The target is an SRPBCC domain-containing protein from Amycolatopsis, or possibly one domain of it: MPYPPERLWAFLVSKEGAEIWLGPGAELPRERGAVYETANGTTGEIRSFHEGDRIRLTWRPKDWDHDSTMQVTVSGTGQKSTLRFHQEWLSGPEERAGQRAYWKDVTERVVAALAER

The starting binder is a nanobody, numbered sequentially along its chain: QVKLEESGGGSVQTGGSLRLTCAASGRTFEIGTMGWFRQAPGKEREFVSGISRSGSNIGYADSVKGRFTISRDNAKNTVDLQMNSLKPEDTAIYYCAAQEGDDSRWIAPFFDYWGQGTQVTVSS

Computed backbone of the complex, before any changes:
């Protein structure tokens, strides 16, 4: 992304940014063990929060019968940054494909939102 | 940055014993619960045993109760799994895992650090 990693990070942890990647109505907690819930029923909790670097959390949409683990990472130097979503413990190929599409859409929305600012 | 490294895997006959050791290094002050998972070919990774930081909370999968014993040494940052009366169905890759802090949910999504795994093979 053509933005400093600090700018990308500040957006991702903002209210507006968190609503894009976590889901509508989300507020991103910072403390290990703190829980979140989105308006569309995704729930989870923070496993680790490394400021400016990465967040690891559990991820369970309302219609899933299991938890997964998701990690968002920001890296880069100068005026360029990389946004990465990595998700583990998905139940199979169909769920993995769905989450891959979800994170692609999230990434496009983050890019669009940063371009407006 | 926590690294977990397993050792002690290998091949043994039915009824035999093996002792697995997991050594943690790096930012070990963040580690709470340590434990073991295993994955047989074509199966999901399953919980085997866990032990909290203080050792006050210990758990085993039903399939290994009475045969496996978990212990830890916080001075050395190690956790051991003594596996006795081994059966062919115990054949799997065994993974050391750890939680940041102690958490009572001992299922894979709630473990934050993982080792590379060590093979245990139990022959008939």
């Amino acid at each position: 992304m053509p933005y400093p990693p600090e700018r990308l990070w500040a957006f991702l942890v903002s209210k507006e940014g968190a609503e894009i990647w976590l889901g509508p109505g989300a507020e991103l907690p910072r403390e290990r063990g703190a829980v979140y819930e989105t308006a569309n029923g995704t729930t989870g909790e923070i496993r680790s929060f490394h400021e400016g670097d990465r967040i690891r959390l559990t991820w369970r949409p309302k219609d899933w019968d299991h938890d997964s683990t998701m990690q968002v990472t920001v890296s880069g130097t100068g005026q360029k940054s990389t946004l990465r979503f990595h998700q583990e413990w998905l139940s199979g190929p169909e769920e993995r494909a769905g989450q891959r599409a979800y994170w692609k859409d999230v990434t496009e929305r983050v890019v669009a939102a940063l371009a407006e600012r | 940055q926590v690294k977990l490294e397993e050792s002690g895997g290998g091949s043994v006959q039915t009824g035999g014993s093996l002792r697995l050791t997991c050594a943690a290094s790096g930012r070990t002050f963040e580690i709470g619960t340590m434990g073991w998972f295993r994955q047989a070919p074509g199966k999901e990774r399953e919980f085997v045993s866990g032990i909290s930081r203080s050792g006050s909370n210990i758990g085993y999968a039903d399939s290994v109760k009475g045969r496996f014993t978990i212990s830890r040494d916080n001075a050395k940052n190690t956790v051991d799994l003594q596996m006795n009366s081994l059966k062919p169905e115990d054949t799997a890759i065994y993974y050391c895992a750890a939680q940041e802090g102690d958490d009572s949910r001992w299922i894979a999504p709630f473990f934050d650090y993982w080792g590379q795994g060590t093979q245990v093979t139990v022959s008939s």

All structures and binding effects here are computed, not measured, and could be mistaken.

What does P109D, proline to aspartate in the binder's CDR3 loop, do?

Result: The mutant is far less likely to bind, by the model. Pro109 rests against the target's Asp67 and Trp89, and its backbone hydrogen-bonds to Thr69. With aspartate, no reliable complex emerges. Losing the rigid ring may loosen the loop, and a negative charge beside Asp67 could add repulsion.

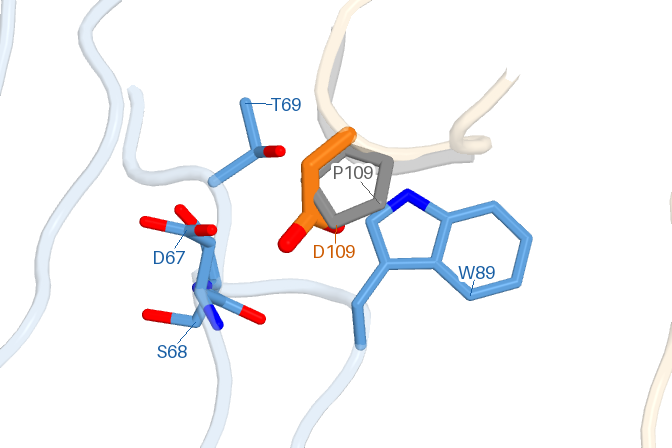
P109D laid onto the parent's pose near target Asp67, Ser68, Thr69 and Trp89, with the old side chain gray, the new one orange and target residues blue. Throughout, dashed lines are the polar contacts of just the one model drawn; the discussion ignores those that don't recur across predictions.

How does R105I/F110L, which puts two aliphatic side chains into CDR3, fare?

Result: It is predicted to bind much more weakly. In the parent sequence, Arg105 forms a salt bridge with the target's Glu45, while Phe110 lies against Glu45, Thr58 and Asp67. The mutant gives up both a charge and an aromatic ring, and has no dependable pose to show which matters more.

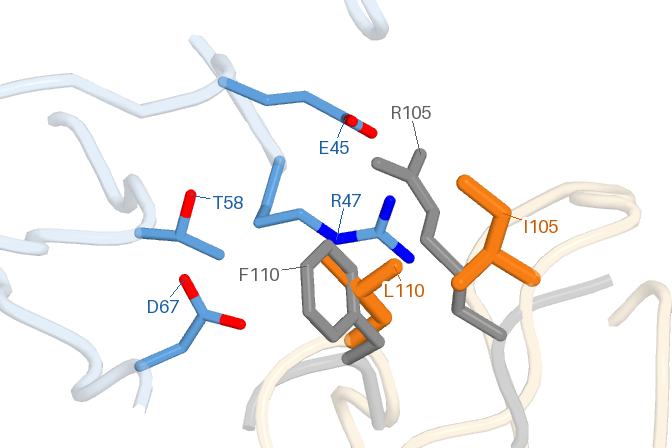
R105I/F110L with target Glu45, Arg47, Thr58 and Asp67.

What about Q99L/P109R, also in CDR3?

Result: By the model, binding becomes far less likely. Gln99 only grazes the target's Arg47, whereas Pro109 is closely engaged. Arginine might seem a good partner for the target's Asp67, yet the mutant cannot be placed with confidence. The lost proline is the likelier cause, though the changes are not separated.

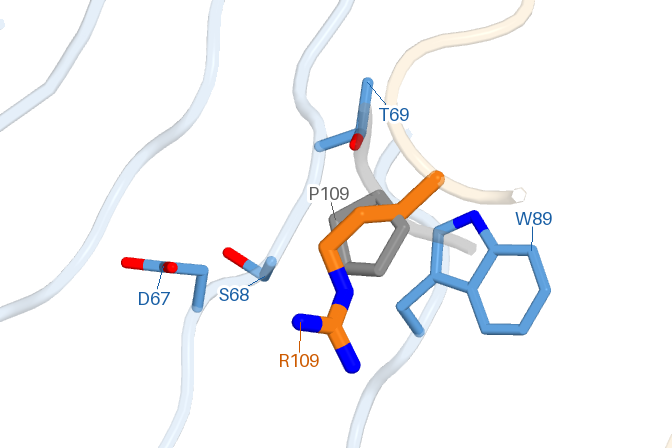
P109R with target Asp67, Ser68, Thr69 and Trp89.

What happens with two lysines, R105K/A108K?

Result: This mutant is predicted to bind much more tightly and becomes the parent sequence. Lys105 makes no lasting target contact, losing arginine's salt bridge to Glu45 but also its closeness to the like-charged Arg47. Lys108 leans on the target's Trp89, as alanine did. A backbone hydrogen bond to Arg47 appears at the binder's Glu100 and disappears at Phe110. Relief of repulsion may help, but these contacts do not clearly explain so large a gain.

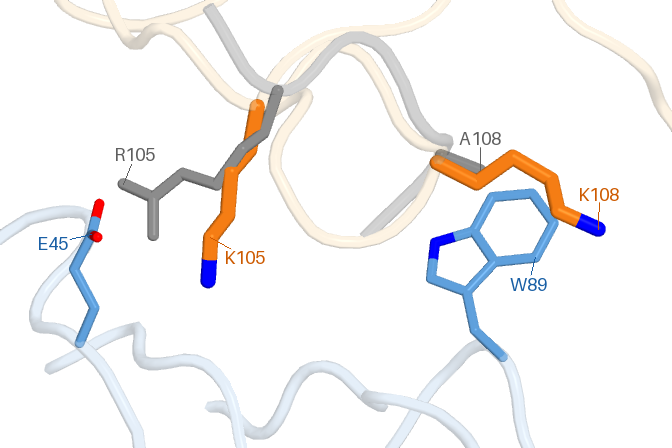
R105K/A108K with target Glu45 and Trp89.

How do the larger side chains of I107Y/P109L affect binding?

Result: The mutant is far less likely to bind, by the model, and has no convincing pose. Ile107 only brushes the target's Asp67, while Pro109 now sits against Asp67, Ser68 and Trp89. Leucine keeps the nonpolar character but cannot restrain the backbone as proline does. The tyrosine may contribute too.

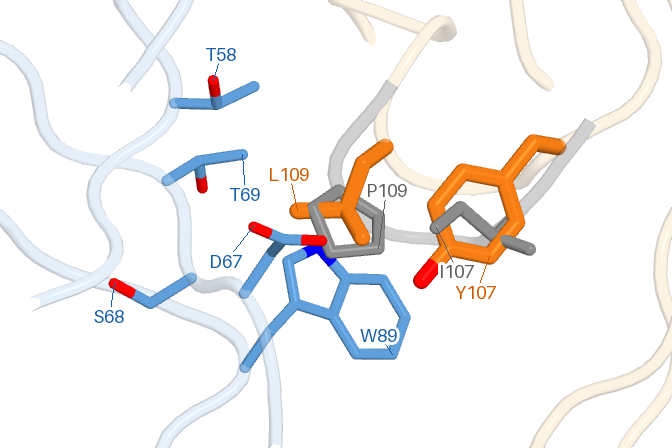
I107Y/P109L with target Thr58, Asp67, Ser68, Thr69 and Trp89.

What if P109Y exchanges one ring for another?

Result: Predicted binding is much weaker. Tyr109 keeps the contacts with the target's Asp67 and Trp89 and the backbone bond to Thr69, but loses Ser68. Elsewhere, Glu100 trades its backbone bond to target Arg47 for a hydrogen bond to His50, Phe110 leaves Asp67, and Asp112 stops packing against Arg47. New salt bridges from Asp103 to target Arg32 and from Lys105 to target Glu45 do not compensate. The loop's fit seems to depend on proline's compact shape.

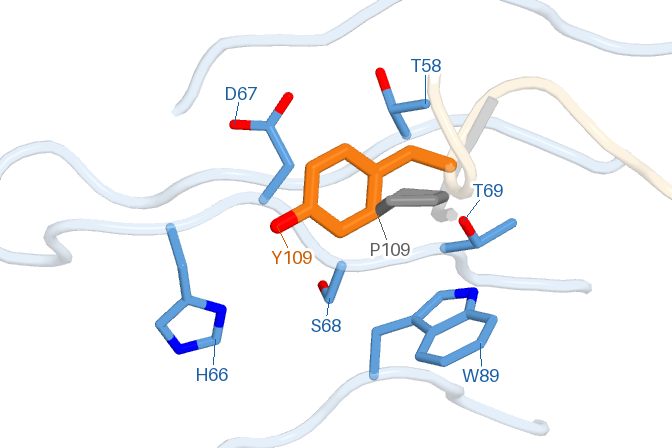
P109Y with target Thr58, His66, Asp67, Ser68, Thr69 and Trp89.

What does G101A/F111G, removing one CDR3 glycine and adding another, do?

Result: The model makes this mutant far less likely to bind and finds no trustworthy pose. Gly101 and Phe111 hardly reach the target, at Arg32 and Arg56 respectively, so direct contacts explain little. Moving a flexible point and deleting a bulky ring may disturb the loop's own shape.

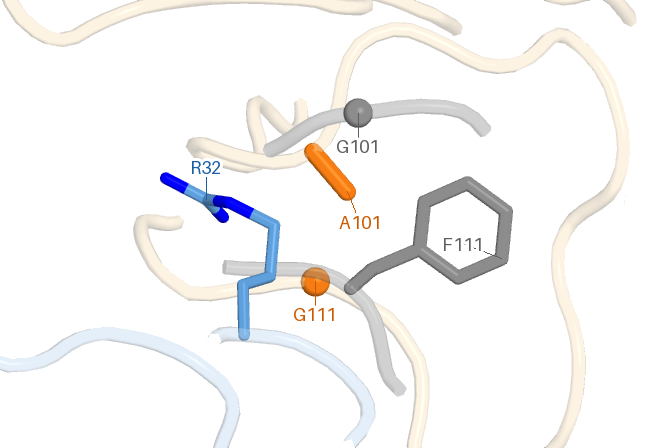
G101A/F111G with target Arg32.

How does the adjacent pair K108L/P109R behave?

Result: It is much less likely to bind, by the model. Both original residues lie against the target's Trp89, and leucine could in principle suit that aromatic surface. But no reliable complex forms, as in the earlier P109R mutant, so this says little about leucine itself.

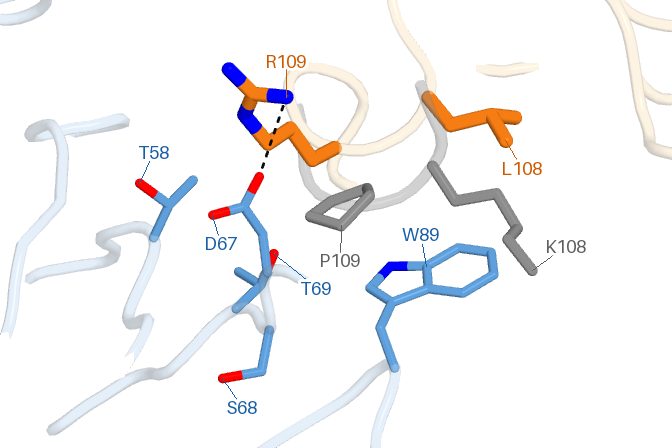
K108L/P109R with target Thr58, Asp67, Ser68, Thr69 and Trp89.

What comes of Q99M/K108A, which restores the starting alanine?

Result: The mutant is predicted to bind more weakly. Met99 skims the target's Arg47 as glutamine did, Ala108 keeps the Trp89 contact, and Phe110 regains its backbone bond to Arg47. These contacts do not account for the decline, and either change could be responsible.

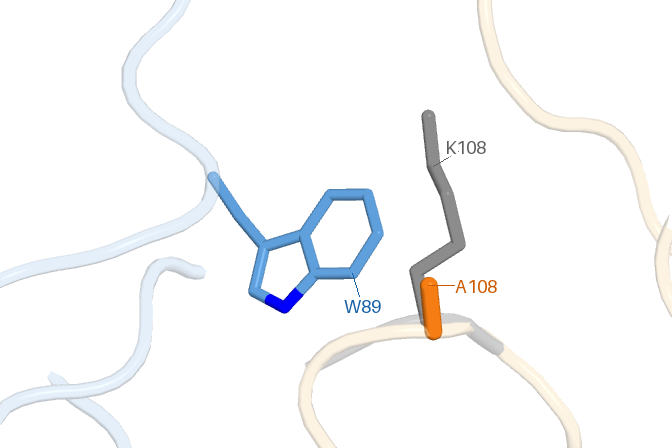
K108A with target Trp89.

What about D103E/F110M, a longer acid together with a flexible nonpolar side chain?

Result: Weaker binding is predicted. Like aspartate, Glu103 pairs with the target's Arg47 while sitting near the negative Glu45. Met110 touches Glu45 and Arg47 and bonds to Arg47 through its backbone, but loses Thr58 and Asp67. The binder's Ile107 now packs against Asp67. Methionine may cover this patch less well than a flat ring.

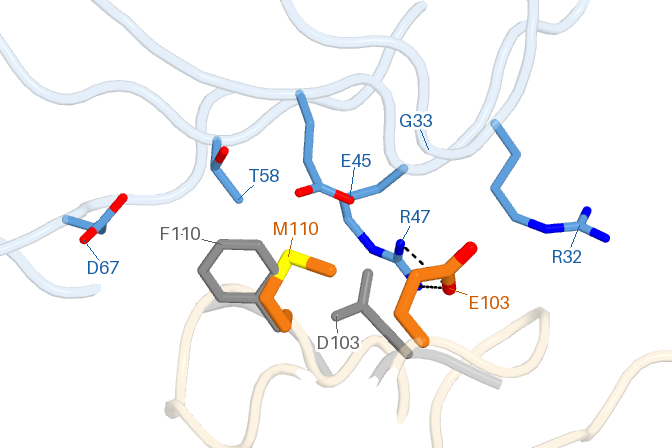
D103E/F110M with target Arg32, Gly33, Glu45, Arg47, Thr58 and Asp67.

What happens when Q99G/F111Q shrinks two CDR3 side chains?

Result: This mutant is predicted to bind far more weakly. Positions 99 and 111 remain at the fringe of the target's Arg47 and Arg56. Phe110, however, shifts off Asp67 and gains packing and a backbone bond with Arg47. The replaced residues may help position the loop from within.

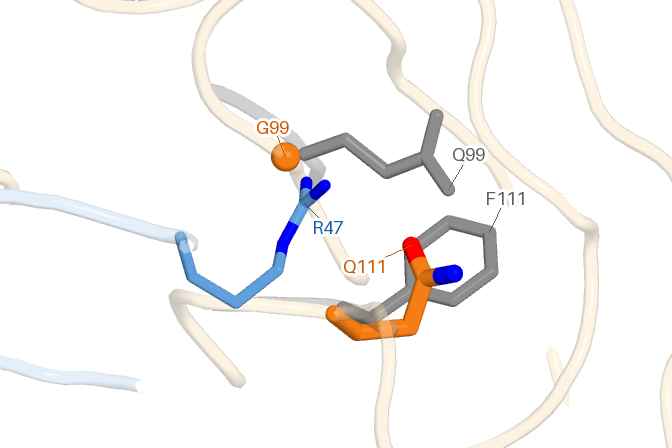
Q99G/F111Q with target Arg47.

And if D103G removes a side chain altogether?

Result: The mutant is predicted to bind more tightly, and it is the new parent sequence. Gly103 gives up the salt bridge to the target's Arg47 but also escapes the like charge of Glu45. The binder's Ser104 now hydrogen-bonds to Glu45, and Lys105 forms a salt bridge with target Asp67, albeit near the positive Arg60. Less repulsion and a freer backbone plausibly let these neighbors settle in.

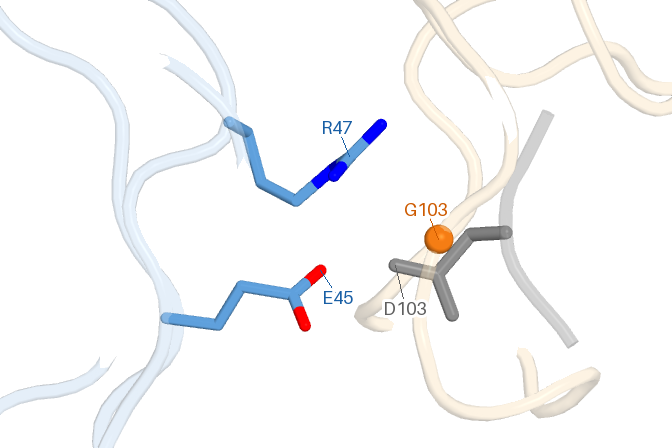
D103G with target Glu45 and Arg47.

How does K108A/F110Y, which shortens one side chain and adds a hydroxyl to another, fare?

Result: Tighter binding is predicted, and both changes pass into the parent sequence. Ala108 still meets the target's Trp89. Tyr110 keeps the ring's contacts with Glu45, Thr58 and Asp67, and adds hydrogen bonds to Thr58 and Asp67 plus a backbone bond to Arg47. A hydroxyl suits this polar patch and offers a plausible explanation, although neither change is tested alone.

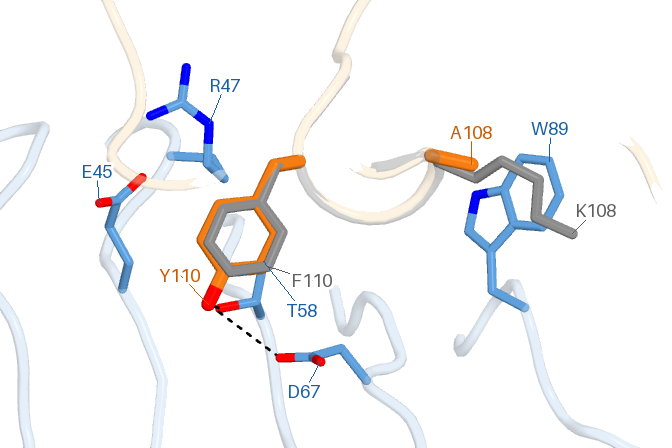
K108A/F110Y with target Glu45, Arg47, Thr58, Asp67 and Trp89.

What does adding an acid to CDR3 with G101E do?

Result: It is predicted to bind more weakly. Where glycine scarcely reaches the target's Arg32, Glu101 packs against it and forms a salt bridge, and its backbone bonds to Arg47. The contacts alone would suggest a gain. The loop may need glycine's freedom here, which would also fit G101A/F111G.

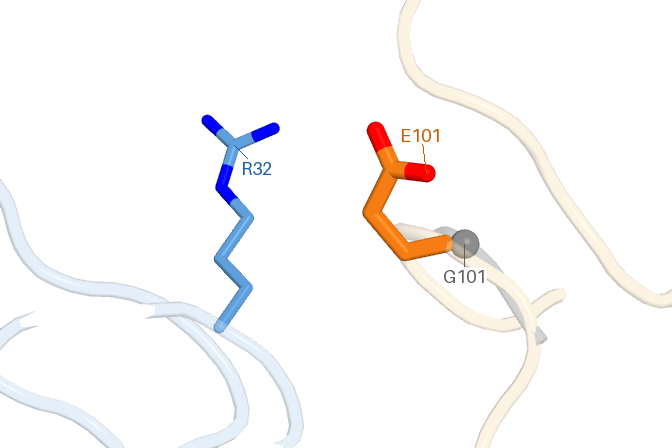
G101E with target Arg32.

What about the opposite charges of P109K/Y110D?

Result: Binding is far less likely, by the model, with no credible pose. The mutant removes the proline beside the target's Trp89 along with the tyrosine that bonds to Thr58 and Asp67. An aspartate at 110 would probably also face repulsion from target Glu45 and Asp67.

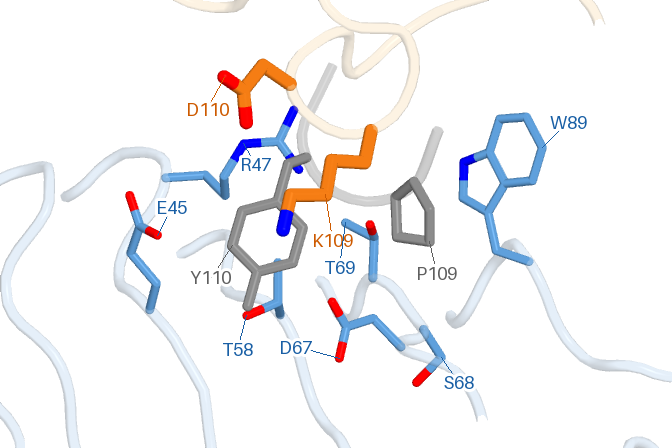
P109K/Y110D with target Glu45, Arg47, Thr58, Asp67, Ser68, Thr69 and Trp89.

How do two smaller, branched side chains, I107V/Y110I, behave?

Result: The mutant is predicted to bind much more weakly. Ile107 packs against the target's Asp67, which the shorter valine hardly reaches. Ile110 touches Glu45, Arg47 and Thr58 and keeps the backbone bond to Arg47, but loses the packing on Asp67 and the hydrogen bonds to Thr58 and Asp67. Both changes withdraw from Asp67, which may explain the drop.

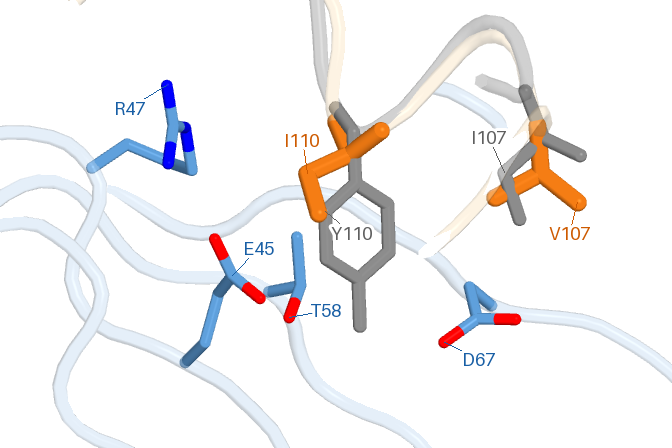
I107V/Y110I with target Glu45, Arg47, Thr58 and Asp67.

What does A108E, alanine to glutamate in CDR3, do?

Result: The model finds it far less likely to bind and cannot place it reliably. Both alanine and lysine can sit against the target's Trp89, so length alone is an unlikely cause. A negative charge may be unwelcome against the tryptophan ring, with target Asp67 in the neighborhood.

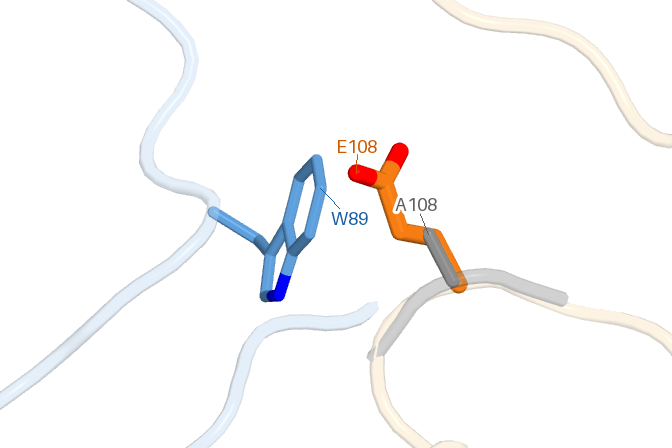
A108E laid onto the parent's pose, with target Trp89.

The best design overall carries D103G/R105K/F110Y, has a confidently modelled interface, and is predicted to bind much more tightly than the starting nanobody: QVKLEESGGGSVQTGGSLRLTCAASGRTFEIGTMGWFRQAPGKEREFVSGISRSGSNIGYADSVKGRFTISRDNAKNTVDLQMNSLKPEDTAIYYCAAQEGDGSKWIAPYFDYWGQGTQVTVSS

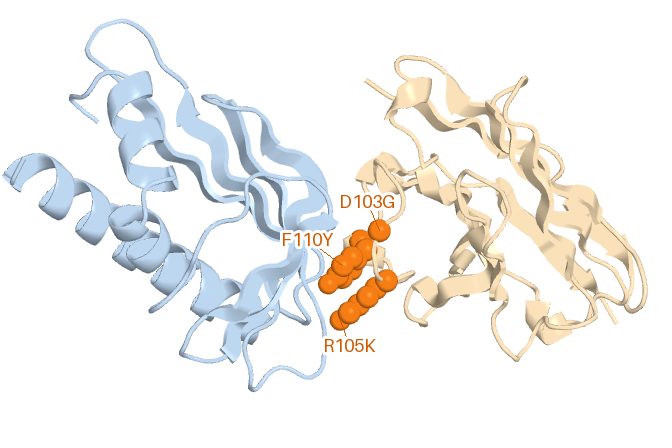
The whole final complex, with the target pale blue, the binder pale orange and side chains that differ from the start as orange spheres.

For this target, the predictions favor a CDR3 built around Pro109 and Tyr110. The compact proline fits against the target's Asp67, Ser68 and Trp89, with a backbone bond to Thr69. Position 110 does best with an aromatic ring that can also hydrogen-bond to target Thr58 and Asp67. The target's Trp89 is further covered by the binder's Ala108, where lysine is also tolerated, and by framework residues Arg45 and Trp114.

Around this core, the favored design pairs the binder's Asp112 with target Arg47 and Arg56, and sets Lys105 and Ile107 against target Asp67. Glycine at 103 appears to let Ser104 bond to target Glu45, while Glu100 holds Arg47 through its backbone.

The predictions argue against replacing Pro109 or Gly101, and against acids at 103 or 108. Less directly, because those changes come in pairs, they also disfavor nonaromatic residues at 110 and substitutions at Gln99 or Phe111. An extra salt bridge is no guarantee of a predicted gain here, and preserving the loop's shape seems to matter more.